Biochemist: The target is an immunity protein 35 domain-containing protein from Saprospira, possibly just one domain of it.

Its sequence is: MDTKEYEEAKEIVLQEIRRRESTLGELAIVDELSVILNWGVIFVWNSSKFLETKDPKDACYGNVPILVDLKTKDKIYLHFADAEDFLVGTLVRNYAAKHGYPIPVNLDSLLDKL

The starting design, a 67-residue minibinder, is: SKEEFREALYEFIIKYGGQGFYASKKALKELKEKSEEAYEFTMKIVKKMKKGENYQEDLNELLKYLE

Structure prediction before any mutation:
């Protein structure tokens, strides 16, 4: 993944989550947990305080991962809505199928770190 | 045991944060292997999240176990 392309997608997510900082405090993306696909990036975020302290009281618990479509720049929240299970993989597969994007054979392995 | 219950919940939260509730069959499987009781408590929260129900009281109870 091109570093510039990754950072552009990351900025889209940062702008999205900043709207919640008045309620949740300072928020940050966990780059180490990002999932890179040929056509998209899944970002994980949490409070900056939790990422520093690792205190469960400091964590966000409604911190739904956000998929950025690199072609359209659309943001997709990967939440339980309309899913039969709570696997991000089902949401990613459905989105990819709808858009005609390739689904990696190892998608579930790529998602294990989430 | 109470110790196994607390340790399992603590490790789950530290390793996976809140996103463990949403995303990871692996995270929930690991939790269940360490403490079925912790898994069942966590699944109460997950089920409410899926239904769009208020889960804050259950989450607060979970956090009290981690104090």
């Amino acid at each position: 993944m091109d570093t510039k392309e990754y950072e552009e997608a990351k900025e889209i997510v940062l702008q999205e989550i900043r709207r919640r900082e008045s309620t949740l405090g300072e928020l940050a993306i966990v780059d180490e947990l990002s999932v890179i696909l040929n056509w998209g990036v899944i970002f994980v975020w949490n409070s900056s305080k939790f990422l520093e302290t690792k205190d469960p009281k400091d964590a966000c618990y409604g911190n739904v991962p956000i998929l950025v479509d690199l072609k359209t720049k659309d943001k997709i929240y990967l939440h339980f809505a309309d899913a039969e299970d709570f696997l991000v993989g089902t949401l990613v597969r459905n989105y990819a199928a709808k858009h005609g994007y390739p689904i990696p054979v190892n998608l579930d392995s790529l998602l294990d770190k989430l | 045991s109470k110790e196994e219950f607390r340790e399992a919940l603590y490790e789950f939260i530290i390793k996976y944060g809140g996103q463990g509730f949403y995303a990871s069959k692996k995270a929930l499987k690991e939790l269940k292997e360490k403490s079925e009781e912790a898994y069942e408590f966590t699944m109460k929260i997950v089920k409410k999240m899926k239904k769009g129900e208020n889960y804050q009281e259950d989450l607060n109870e979970l956090l009290k176990y981690l104090e």

Where does it sit?

Structural biologist: It covers the target's stretch from K54 to V64, a second patch around F80, F86 and L87, and the C-terminal tail. All structures and binding effects here are computed by a prediction model, not measured in a laboratory.

Biochemist: What does G18L do, in the binder's loop after helix 1?

Structural biologist: The predicted effect is negative. Glycine only grazes the target's N46, C60, Y61 and N63, and leucine leaves the binder without a reliable placement, perhaps for lack of room. The starting design remains the current lead.

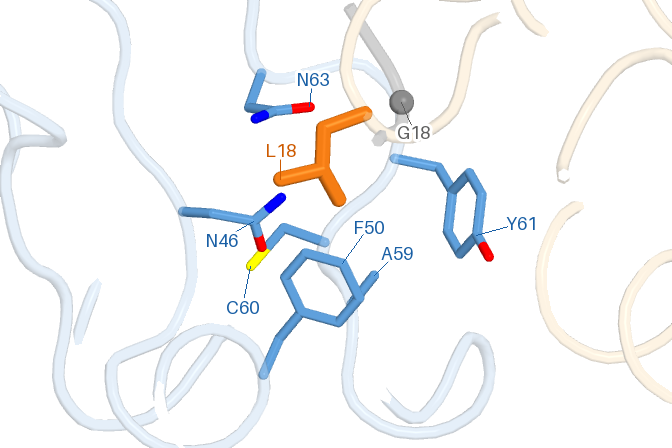
G18L near the target's N46, C60 and Y61, with the old side chain gray, the new one orange and target residues blue. In every panel, a dashed line is a polar contact in that particular model; the text counts only contacts that most of the models share.

Biochemist: And V46R, in helix 3?

Structural biologist: It is expected to help, and is kept. Valine rests against the target's F86, whereas arginine lies against F80 and hydrogen-bonds to the F86 backbone. A long side chain with a polar tip plausibly serves both purposes.

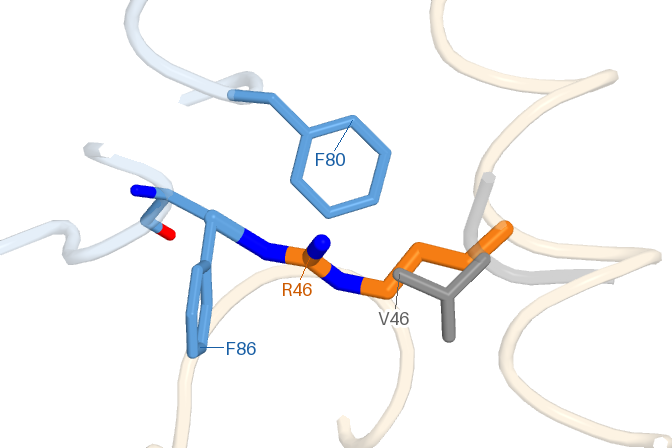
V46R beside the target's F80 and F86.

Biochemist: What about I14F+Y55G?

Structural biologist: Computed binding goes down sharply, so both are dropped. I14, in helix 1, meets the target's K54 and P56, while the binder's loop residue Y55 just brushes G62. The candidate has no dependable pose, and either swap could be responsible.

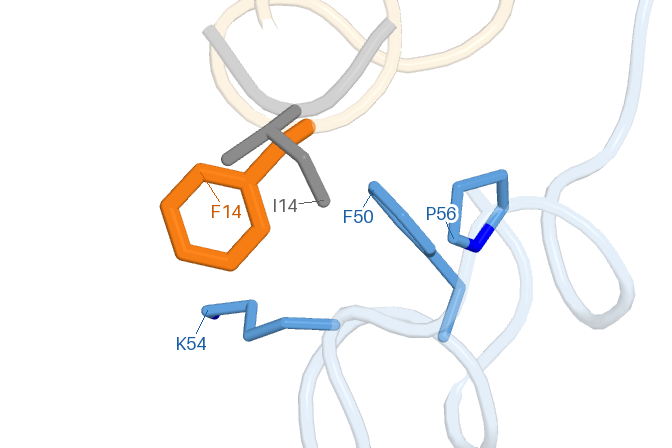
I14F near the target's F50, K54 and P56.

Biochemist: How does L28R fare, in helix 2?

Structural biologist: It is predicted to improve binding and joins the current lead. Both side chains lie against the target's F86, so the contacts don't explain the gain. A positive charge may suit this acidic target.

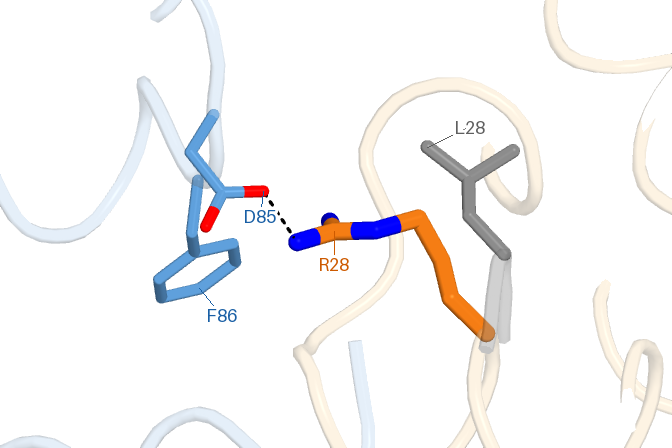
L28R beside the target's D85 and F86.

Biochemist: And F21L+Y22G+L59I?

Structural biologist: This candidate is predicted to bind more tightly, and all three carry forward. Loop position 21 and helix 4 position 59 keep touching the target's Y61. Glycine gives up tyrosine's contacts with the target's V64, P65 and F80, and the binder's Q19 loses a hydrogen bond to N63. The loop may settle more easily, but no single swap can be credited.

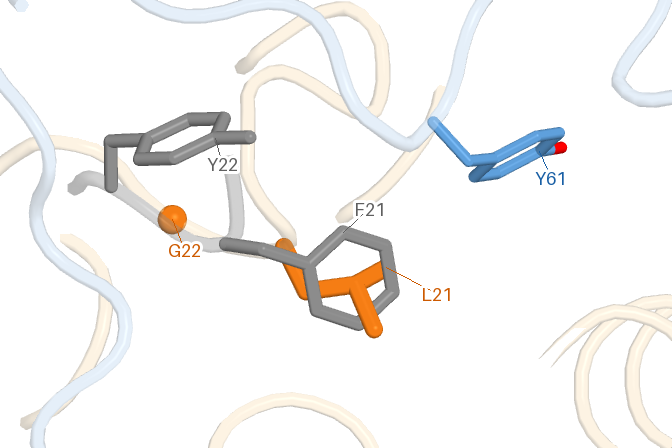
Y22G and F21L with the target's Y61, the old binder laid onto the new pose.

Biochemist: What happens with Y16N+G18I+K26E?

Structural biologist: The predicted effect is strongly negative, and the current lead stands. Beforehand, Y16 in helix 1 touches the target's L114, and K26 in helix 2 touches D112. Afterwards, no pose is trustworthy. Crowding at position 18 or repulsion between glutamate and the target's D112 could contribute.

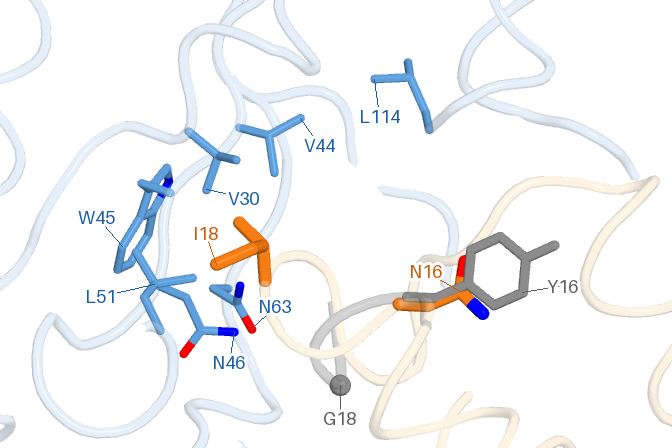
G18I and Y16N near the target's N46, N63 and L114, the variant laid onto the earlier pose.

Biochemist: And L62F, in helix 4?

Structural biologist: It is expected to hurt badly and is discarded. Either residue only skims the target's Y61, so the contacts offer no explanation. The ring might disturb the binder's own packing.

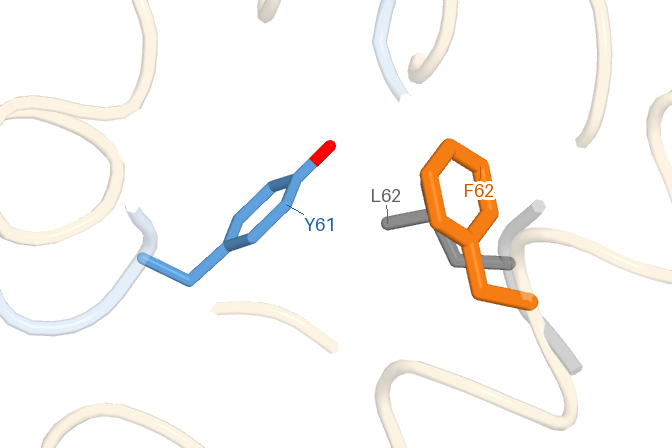
L62F near the target's Y61.

Biochemist: What about its neighbour, L63K?

Structural biologist: Computed binding goes down, so leucine stays. It nestles against the target's P56 and K57, while lysine touches Y61 instead. Losing that nonpolar cover on the proline probably matters.

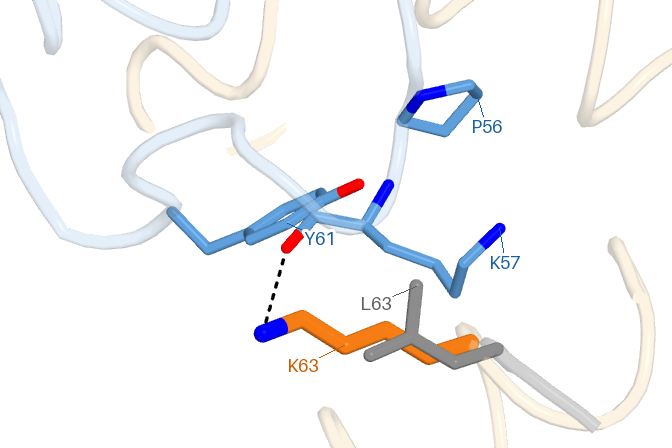
L63K with the target's P56, K57 and Y61.

Biochemist: How does A23I+L66I do?

Structural biologist: The predicted effect is positive, and both enter the current lead. In the loop, alanine touches the target's L114, while isoleucine also reaches P65 and V88. Position 66, in helix 4, stays on the target's P56. The binder's G20 gains a backbone hydrogen bond with Y61, though Q19 leaves the target's V44. Fuller hydrophobic packing at 23 is a plausible cause, but it isn't isolated.

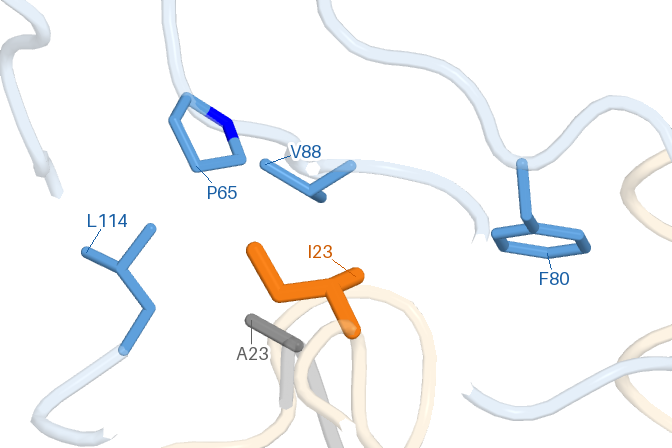
A23I among the target's P65, F80, V88 and L114.

Biochemist: And Y16R+Q19L?

Structural biologist: The pair is predicted to impair binding severely and is set aside. Arginine still touches the target's L114, but leucine barely reaches N63, where glutamine fits against both N63 and P65. The binder's G20 and L21 also lose their hold on the target's Y61, suggesting a displaced loop.

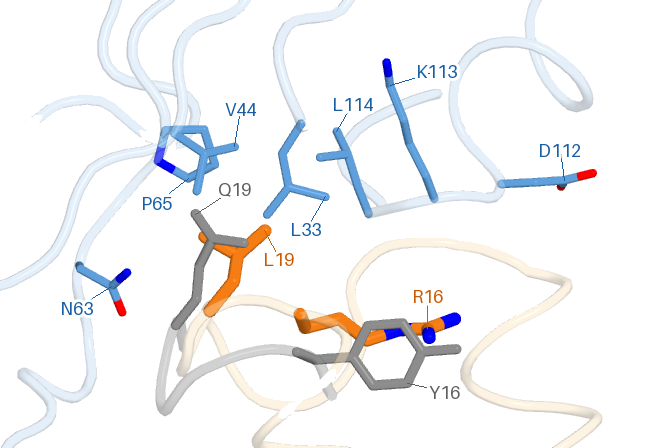
Q19L and Y16R near the target's N63, P65 and L114.

Biochemist: What does G18A do?

Structural biologist: Computed binding falls steeply, so glycine stays. In the current lead, it makes a backbone hydrogen bond with the target's C60. Alanine bonds to N46 and N63 instead and touches F50, while the binder's G20 loses its bond to Y61. Even a methyl group seems to rearrange this loop.

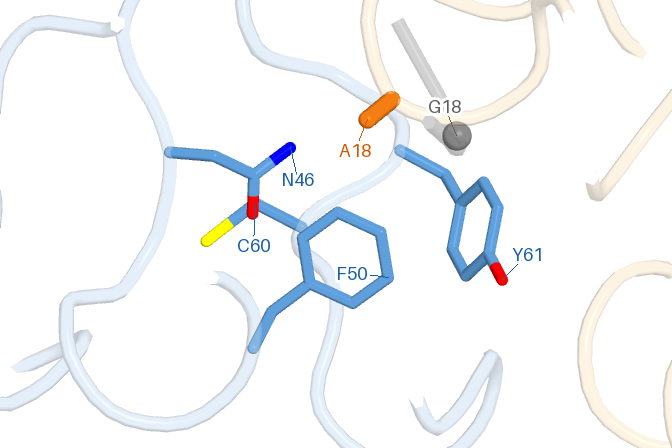
G18A with the target's N46, F50, C60 and Y61.

Biochemist: And I14V+G18A together?

Structural biologist: That candidate is predicted to bind more weakly than the current lead and isn't kept. The shorter valine loses the target's P56 and hardly reaches K54. Alanine again gives up the bond to the target's C60, bonding to N63 instead.

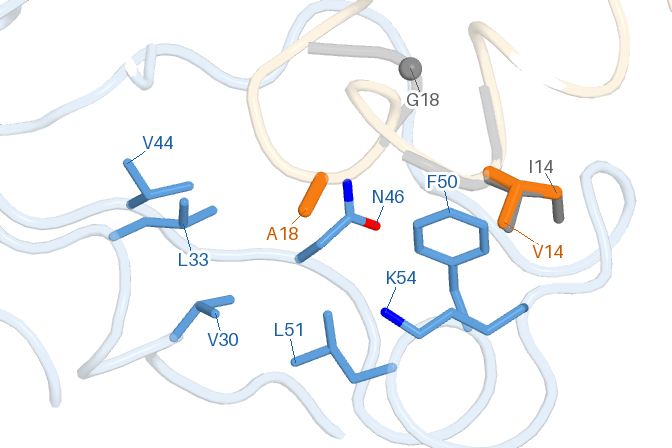
G18A and I14V near the target's N46, F50 and K54, the old binder laid onto the new pose.

Biochemist: What about I13M+G18P?

Structural biologist: They are expected to hurt greatly, and neither is retained. In helix 1, methionine keeps isoleucine's contact with the target's Y61 but loses P56. Proline, which has no backbone NH, trades the C60 bond for contacts with the target's F50, A59 and Y61. The pose shifts, and the binder's Y10 also leaves P56.

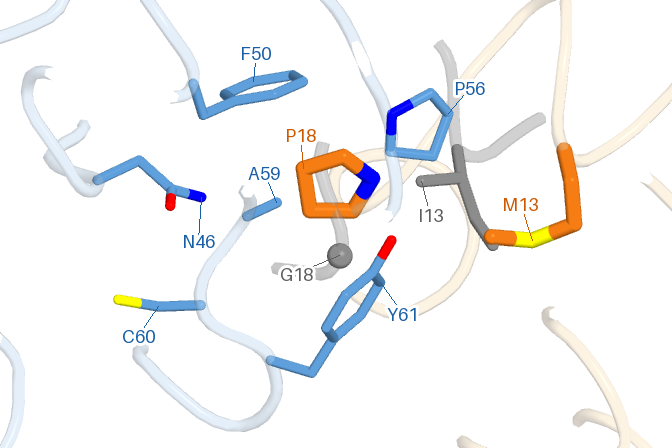
G18P and I13M with the target's F50, P56, C60 and Y61.

Biochemist: And T42I, in helix 3?

Structural biologist: It is predicted to impair binding, so threonine remains. Neither residue has a stable contact with the target, and the effect is presumably indirect. The binder's S24 gains bonds to the target's tail, while Q19 slips off N63 and P65.

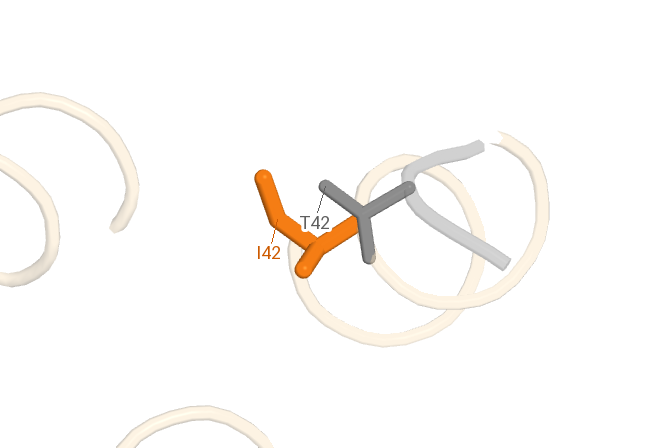
T42I, with no target residue close enough to be drawn.

Biochemist: How does Q19A fare?

Structural biologist: The predicted effect is heavily negative, and the current lead is unchanged. Alanine touches the target's V44 and L114 in place of N63 and P65. The binder's G20 loses its bond to Y61, and R46 comes off F80.

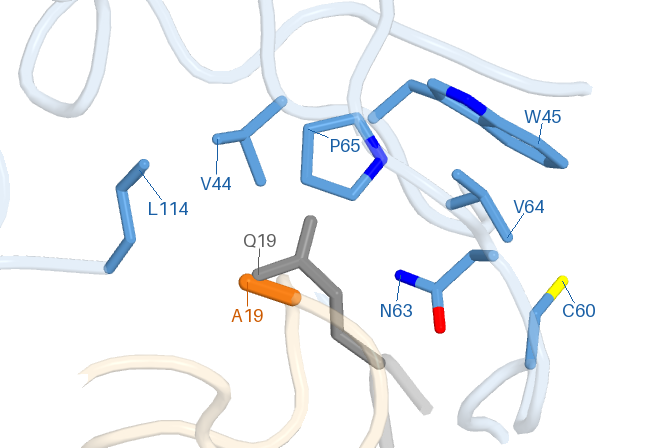
Q19A near the target's V44, N63, P65 and L114.

Biochemist: And Q19Y?

Structural biologist: Computed binding goes down, so glutamine stays. Tyrosine touches the target's V44, N63 and L114, with a backbone hydrogen bond to N63, but loses P65. As with leucine and alanine here, the bond between the binder's G20 and the target's Y61 disappears, suggesting that glutamine helps position the loop.

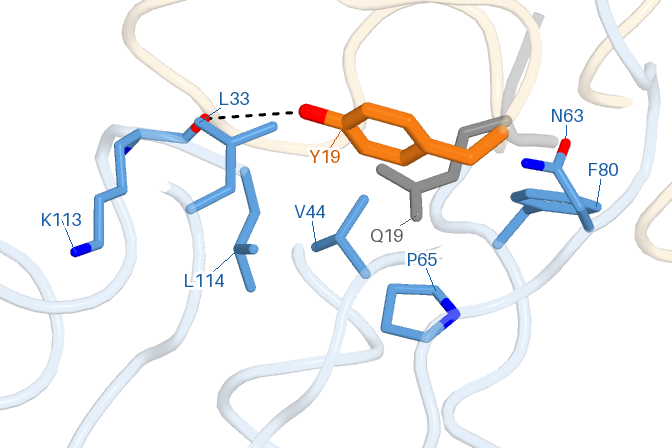
Q19Y near the target's V44, N63, P65 and L114.

Biochemist: What about Y39N, in helix 3?

Structural biologist: It is expected to help and is kept. Neither residue makes lasting contact with the target, and the binder's M49 loses its contact with Y61, so the interface doesn't account for the gain.

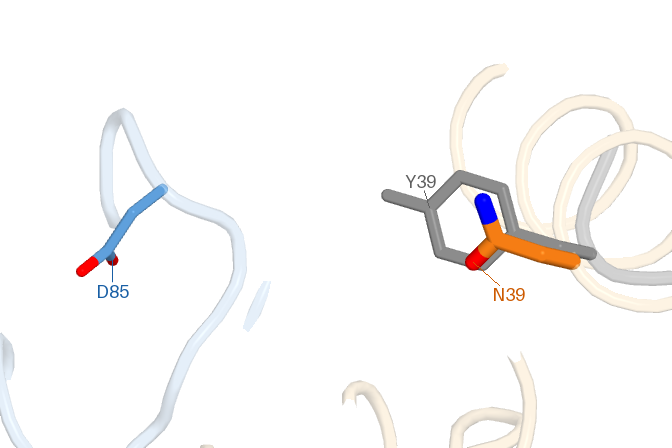
Y39N near the target's D85.

Biochemist: Which design comes out best overall?

Structural biologist: The one carrying F21L+Y22G+A23I+L28R+Y39N+V46R+L59I+L66I. It is predicted to bind much more tightly than the start, with a confidently modelled interface.

Its sequence is: SKEEFREALYEFIIKYGGQGLGISKKARKELKEKSEEANEFTMKIRKKMKKGENYQEDINELLKYIE

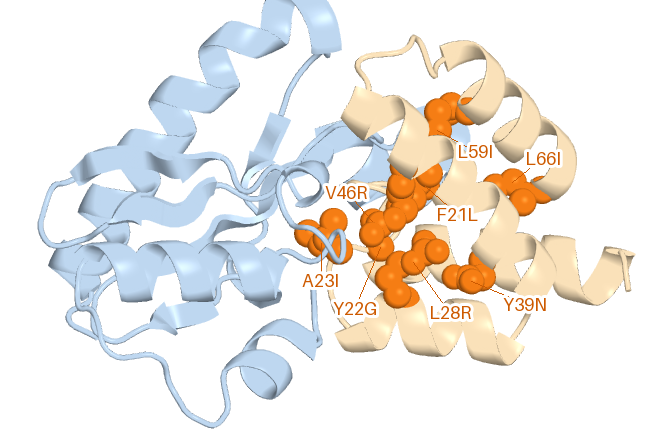
The final complex, with the target pale blue, the binder pale orange and side chains that differ from the start as orange spheres.

Biochemist: So what does this target want from a binder?

Structural biologist: The predictions favor hydrophobic cover over the target's P56 and Y61, supplied by the binder's Y10, I13, I14, L21, I59, L63 and I66. They favor glycine at 18 and glutamine at 19, in a loop whose backbone, through G20, hydrogen-bonds to the target's C60, Y61 and N63.

The best design also has a branched hydrophobic residue at 23, among the target's P65, F80, V88 and L114, and an arginine at 46 that packs against F80 and F86 while bonding to the backbone. Positive charge appears welcome in helix 2, where the binder's K25 pairs with the target's D108, K26 meets D112, and arginine is favored at 28.

The predictions argue against adding a side chain at 18, replacing Q19, putting lysine at 63, or adding bulk at 42 or 62, even though those two hardly meet the target.